Designing a minibinder against a Castellaniella DUF3293 protein

The target is a DUF3293 domain-containing protein from an unclassified Castellaniella, and this sequence may be one domain of it: MTNLAQAYQGARYYIDTPSPILIIIDQPQPDLQALHQQHRCTHSHILTPCNPHSRRLRPAANLRRLAALRHRLDILSATVLPTHNTDPTGQWPDEPGFWIAGLPPHTIRMLAKSFGQNAWVLCPADTIAQLQWAAG

The starting binder is: DPVDDFVDTILRTSPGYFSPEAAAAAEGESEEEREGRRTQRVRADAAFLEMTPEQQRRAVELLDAAE

This is the structural model for those sequences.
């Protein structure tokens, strides 16, 4: 638990707008406020479908998962932007995913569980991103 | 052909998955070169998401065949 939590907290989460927005867990990011206003929401999430249960999959498998999560979000009529997560230590591969406007946290928890993800990122109105655990 | 372009980009930017030569080259890359490869991959992933479901299926099939 502690080592996994440290890895998630140490990751860099980029929302891939033309000028990318860098999200760091437990740090304020004022650009989220503008992004929320633009998309008419008061909170958002970052979720990757890649590498379930912290196991590395091959590129084709992760792309299949990316398409699958996009399809689930489209069914929900969610507003999304692409993201990628990086590990500055270089020990873990980059993971594409989605920034998701305004859905209830329960919905994201169920999506995370469906894609075997241990955690996702809540981007609340106060702009201080928080790690959320699928089990919790 | 956007599917072929995407597949070429993934093959080139995924060292160790498709080519031993690419894996060996990645071992010798500078930080700047590694970041450039990362940027290309981010753009490719974004382009993949703009494809139709049929194009996405074809792209994944081509990558599966290359693995």
């Amino acid at each position: 638990m502690t080592n996994l939590a440290q890895a998630y907290q140490g990751a860099r989460y980029y929302i891939d707008t033309p000028s990318p927005i860098l999200i760091i867990i437990d740090q304020p990011q004022p650009d989220l406020q503008a992004l929320h206003q633009q998309h008419r929401c008061t909170h958002s999430h970052i979720l990757t479908p890649c590498n379930p249960h912290s196991r590395r999959l091959r590129p084709a498998a992760n792309l299949r998962r990316l398409a699958a999560l996009r399809h689930r979000l489209d069914i929900l009529s969610a507003t999304v932007l692409p993201t990628h997560n990086t590990d500055p230590t270089g020990q873990w591969p980059d993971e594409p995913g989605f920034w998701i406007a305004g859905l209830p946290p329960h919905t994201i928890r169920m999506l995370a569980k469906s894609f075997g993800q241990n955690a996702w990122v809540l981007c609340p109105a106060d702009t201080i991103a928080q790690l959320q655990w699928a089990a919790g | 052909d956007p599917v072929d372009d995407f597949v070429d980009t993934i093959l080139r930017t995924s060292p160790g998955y498709f080519s031993p030569e690419a894996a060996a080259a990645a071992e010798g890359e500078s930080e700047e070169e590694r970041e450039g490869r990362r940027t290309q991959r981010v753009r490719a992933d974004a382009a993949f998401l703009e494809m139709t479901p049929e194009q996405q299926r074809r792209a994944v099939e081509l990558l599966d065949a290359a693995e």

Every structure described here, and every gain, loss or lack of change in binding, is a computed estimate rather than a measurement.

1. We begin with F48→R in the binder's third helix, and predicted binding is much weaker. In the starting design, which is our working design, F48 rests against L63 and A67 on a target helix. With arginine, the model cannot place the binder with any confidence. A likely reason is that a charged side chain is a poor partner for this nonpolar patch.

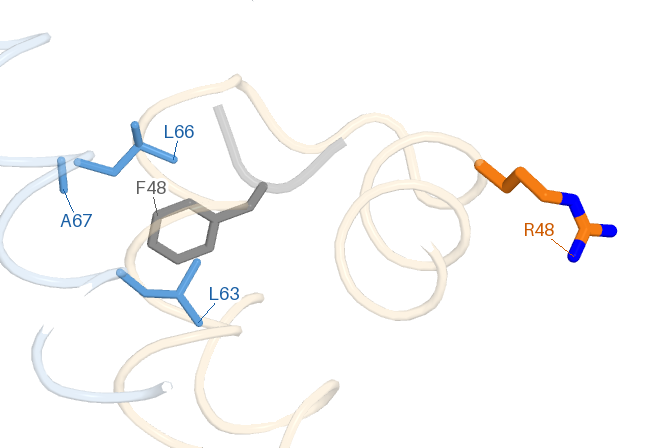
F48→R, laid onto the earlier design's pose, near target L63, L66 and A67, with the old side chain gray, the new one orange and target residues blue. Each close-up shows one of several predicted models, with close polar atoms joined by dashes; the description keeps to bonds found in a majority of the models.

2. At the binder's C-terminal tip, E67→W also gives much weaker predicted binding. The glutamate forms a salt bridge with target R58 and a hydrogen bond to the backbone of target A60. Tryptophan lies against R58 and P59 but keeps neither polar interaction. Elsewhere, binder G16 gains a backbone hydrogen bond to target R56, and binder Y17 trades target R58 for P93. The new contacts apparently cannot make up for what the acid provides.

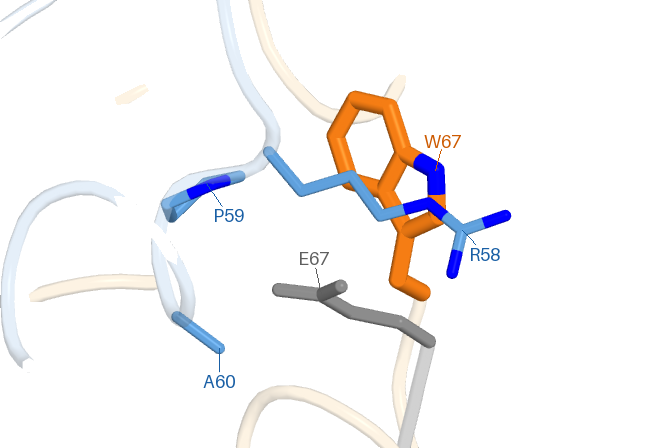
E67→W with target R58, P59 and A60.

3. With Y17→F, in a binder loop, predicted binding is about the same. Tyrosine sits against target R58 and P59. Phenylalanine keeps those contacts, reaches target R56 and makes a backbone hydrogen bond to R58. The hydroxyl therefore seems dispensable, but removing it brings no clear gain, and the working design keeps its tyrosine.

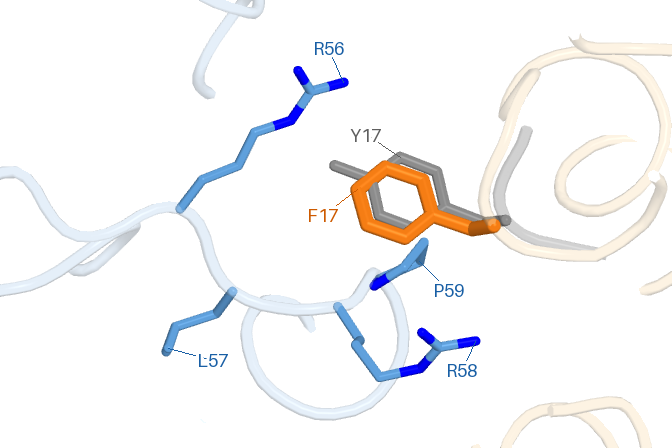
Y17→F with target R56, L57, R58 and P59.

4. Predicted binding weakens with L49→Y in the third helix. Leucine nestles among target L66, R70 and F98. Tyrosine holds on to L66 and F98 but exchanges R70 for P82, while binder V60 picks up target L63. There is room for the ring, then, but we can infer that the smaller, wholly nonpolar leucine suits this spot better.

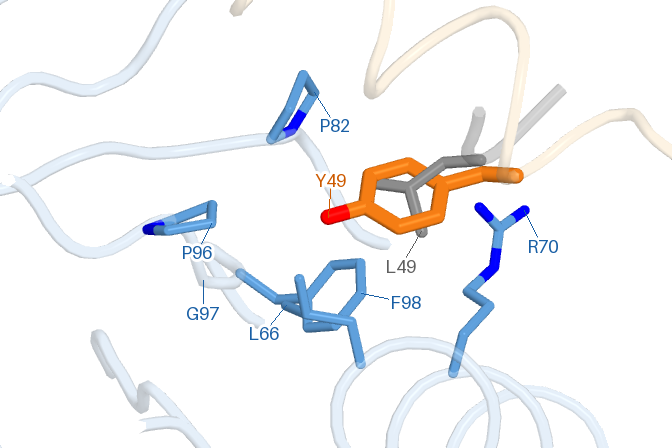
L49→Y with target L66, R70, P82 and F98.

5. The mutant F48→L has much weaker predicted binding. Where phenylalanine meets target L63 and A67, leucine leaves the model without a reliable arrangement of the two proteins. This refines what we saw with arginine. Leucine is nonpolar, so an unwelcome charge cannot be the whole explanation, and the size or flat shape of the ring probably matters too.

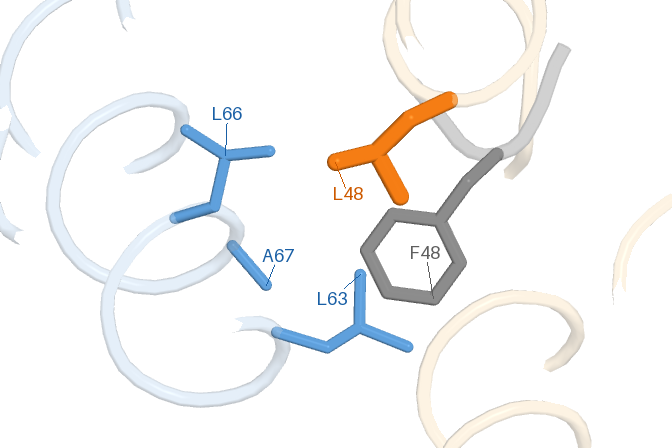
F48→L with target L63, L66 and A67.

6. Earlier in the third helix, R38→M makes predicted binding weaker. The arginine lies along target T86 and D94 and forms a salt bridge with that aspartate. Methionine, which is also long and flexible but has no charge, touches H84 and T86 and loses D94. The comparison suggests that the arginine's positive end contributes something that a nonpolar chain does not replace.

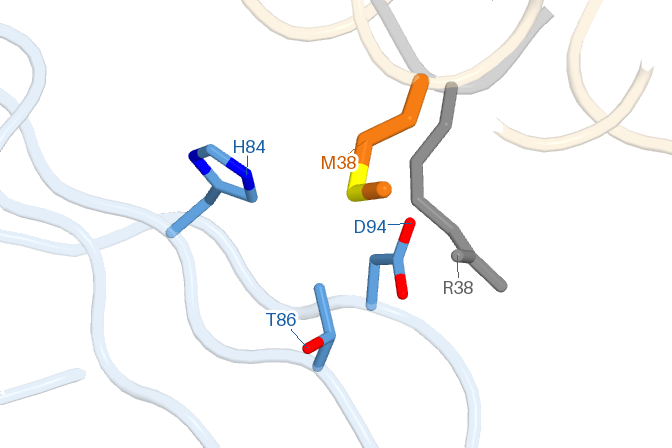
R38→M with target H84, T86 and D94.

7. In the binder's fourth helix we have L63→N, and predicted binding is much weaker. This leucine only grazes the target, at A60 and at the target's own L63, yet the asparagine mutant has no dependable bound position. Such light contact does not explain the loss. Perhaps the leucine supports the binder's fold, since asparagine is both polar and less inclined to form a helix.

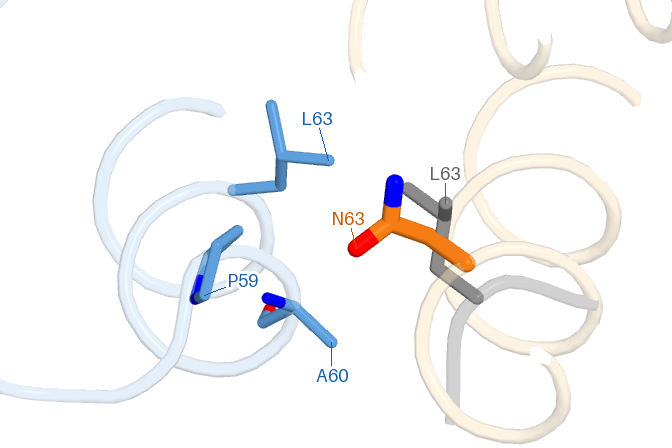
Binder L63→N with target P59, A60 and L63.

8. Much weaker predicted binding follows F6→Y in the first helix. F6 leans on target L63, the same leucine that binder F48 touches. The swap adds just a hydroxyl, but the model no longer settles on how the binder docks. The hydroxyl may land in tight, nonpolar surroundings with no hydrogen-bond partner. Notice that the same chemical difference hardly matters at binder position 17.

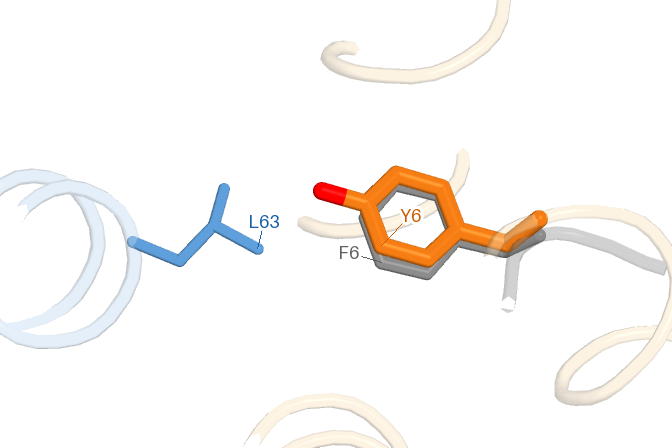
F6→Y with target L63.

9. For Q56→I, in the fourth helix, predicted binding is weaker. Glutamine just brushes target A67, and isoleucine makes firmer contact, but the whole binder shifts. Its G16 gains a backbone-to-backbone hydrogen bond with target D94, and its F18 reaches target N62. Binder Y17 leaves target R58 and P59 for P96, while binder V42 loses target H84. The closer local fit seems to come at the expense of the wider interface.

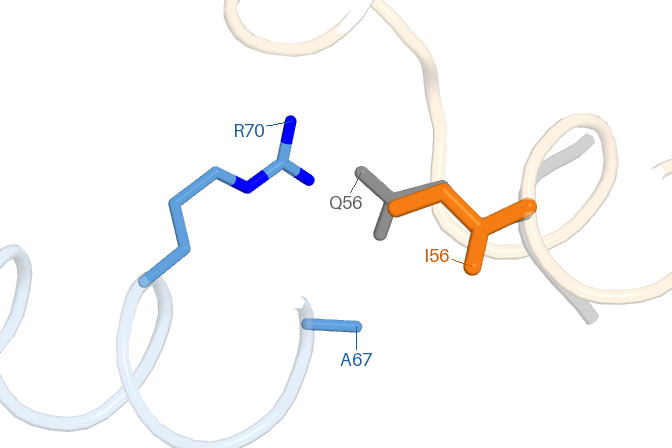
Binder Q56→I with target A67 and R70.

10. Back at the C-terminus, E67→K weakens predicted binding. Lysine still touches target R58, but it puts a positive charge beside the arginine, in place of the salt bridge, and the hydrogen bond to target A60 is gone. Binder F48 also loses target A67. Neutral tryptophan costs even more than lysine, so repulsion cannot be the full story. What both mutants lack is the acid, which is probably what this position needs.

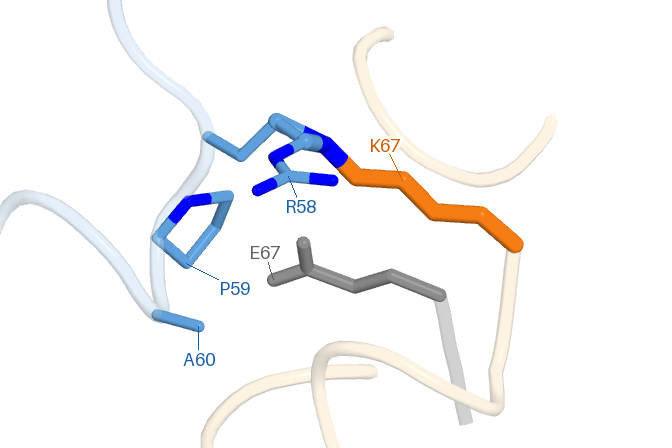
E67→K with target R58, P59 and A60.

11. Next comes F48→V, for which predicted binding is much weaker. The short valine only skims target L63 and L66, and no longer meets A67. Its neighbors adjust: binder L49 moves from target L66 to P82, and binder V60 and L63 both settle against target L63. With arginine, leucine and valine all costly, the simplest reading is that this patch needs the broad surface of the phenylalanine ring.

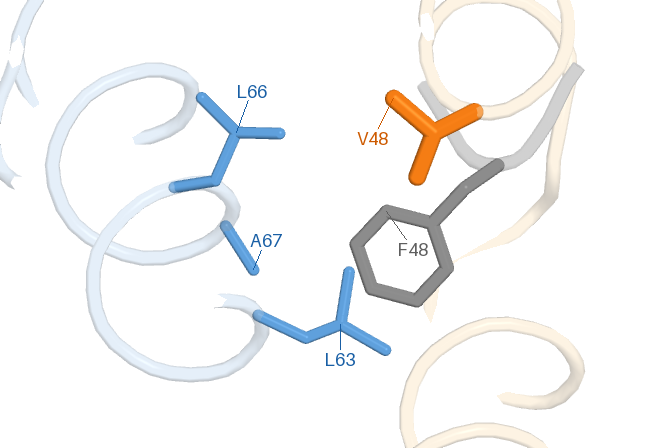
F48→V with target L63, L66 and A67.

12. The swap L49→E leaves predicted binding much weaker. Glutamate forms a salt bridge with target R70 and still touches F98, but loses the leucine's contact with L66. An attractive charge pair is no guarantee of a gain, because moving a carboxylate out of water and into nonpolar surroundings can cost more than the pair returns. That would also fit the milder loss with tyrosine, which keeps L66.

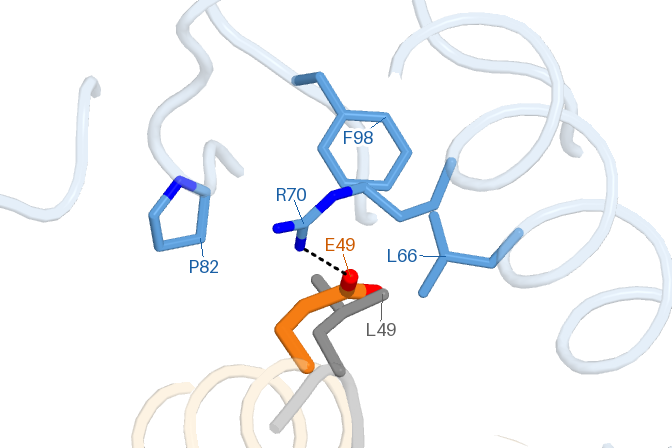
L49→E with target L66, R70, P82 and F98.

13. With R57→E in the fourth helix, predicted binding is stronger. Neither the arginine nor the glutamate has a lasting contact with the target, so contacts do not account for the gain. One possibility is a longer-range attraction, since the binder becomes more negative and the site carries target R56, R58, R64 and R70. Another is a steadier binder helix. This mutant becomes the working design.

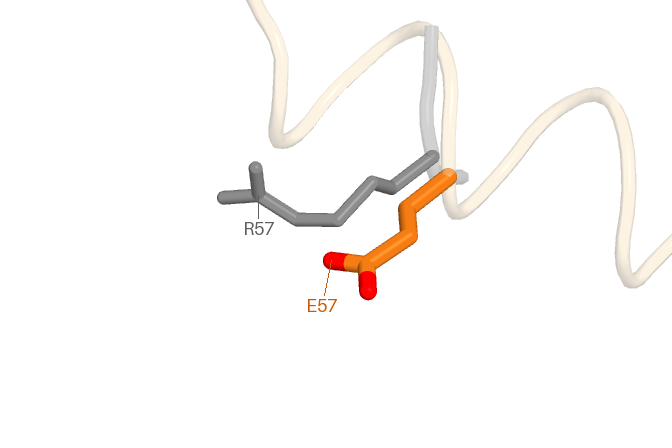
Binder R57→E, with no target residue close enough to be drawn.

14. On that new background, Y17→A leaves predicted binding essentially unchanged. Alanine still touches target P59 but gives up the tyrosine's contact with R58. Taken together with the phenylalanine mutant, this suggests that the ring adds little, although it lies right at the interface. The working design stays as it is, with Y17.

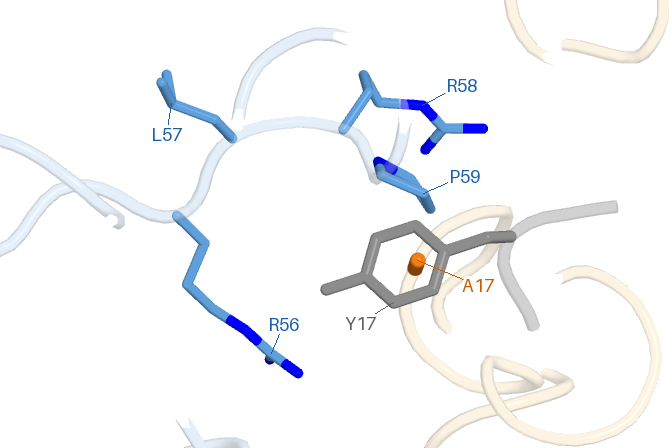
Y17→A with target R56, L57, R58 and P59.

15. Predicted binding strengthens with V60→L, again in the fourth helix. Valine reaches only target R64, whereas the longer leucine keeps R64 and extends to target A60 and L63. It plausibly fills spare room beside the nonpolar patch that binder F6 and F48 already cover, and leucine generally suits a helix better than valine does. The swap joins R57→E in the working design.

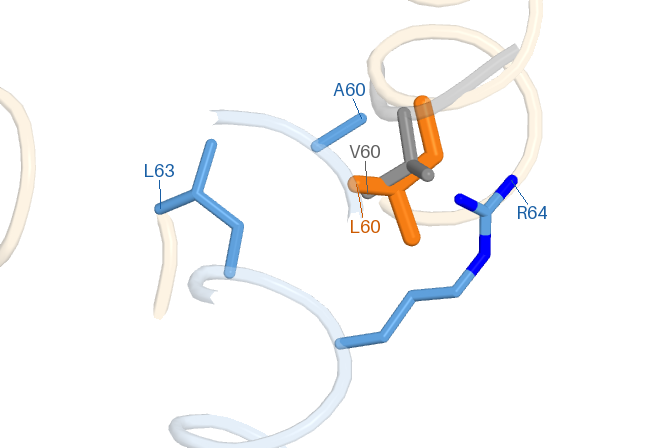
Binder V60→L with target A60, L63 and R64.

16. In the third helix, D45→L makes predicted binding much weaker. Aspartate sits against target P96. Leucine keeps that contact and adds target L63, while binder Y17 loses target R58. These changes do not readily explain so large a drop, especially as the alanine mutant gives up R58 harmlessly. The bulkier side chain may crowd the interface, or the aspartate's charge may be useful. The working design keeps D45.

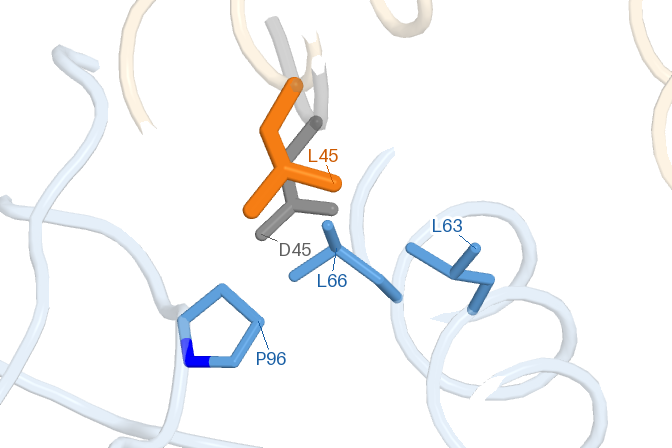
D45→L with target L63, L66 and P96.

The best design overall carries R57→E and V60→L. Its predicted binding is much stronger than that of the starting binder, and its interface is modelled with confidence. Its sequence is: DPVDDFVDTILRTSPGYFSPEAAAAAEGESEEEREGRRTQRVRADAAFLEMTPEQQERALELLDAAE

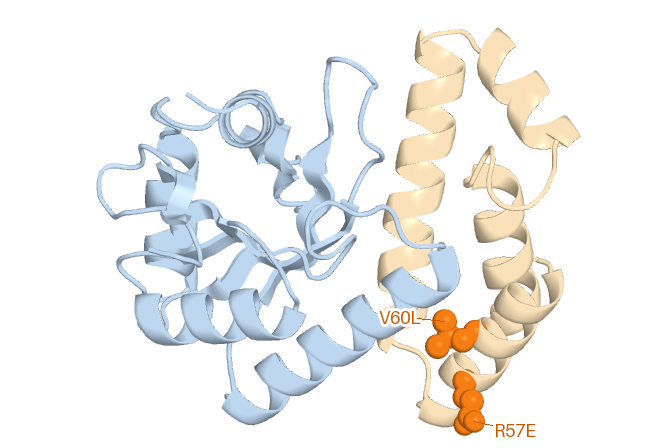
The whole final complex, with the target pale blue, the binder pale orange and the side chains that differ from the start shown as orange spheres.

So what does this target want from a binder? The predictions favor close nonpolar cover of the target helix around L63. That means phenylalanine at binder positions 6 and 48, leucine at 60, and leucine at 49, where it meets target L66, R70 and F98. They also favor keeping the binder's L63, possibly for the sake of its fold.

Around this center, the predictions favor complementary charges, with binder R38 paired to target D94 and binder E67 to target R58. The final model also has salt bridges from binder D64 to target R64 and from binder E50 to target R70. It places binder F18 against target P59, and binder V42 against target D16 and H84, but no mutant tests these positions. Glutamate is preferred to arginine at binder position 57, away from direct contact, while position 17 accepts either phenylalanine or alanine.

What the predictions disfavor is shrinking or charging the binder's F48, adding a hydroxyl to its F6, putting an acid or a tyrosine in place of its L49, and breaking the charge pairs at its R38 and E67. They also warn against adding nonpolar side chains indiscriminately. Leucine helps at binder position 60, but isoleucine at 56 and leucine at 45 each gain contact with the target and still weaken predicted binding.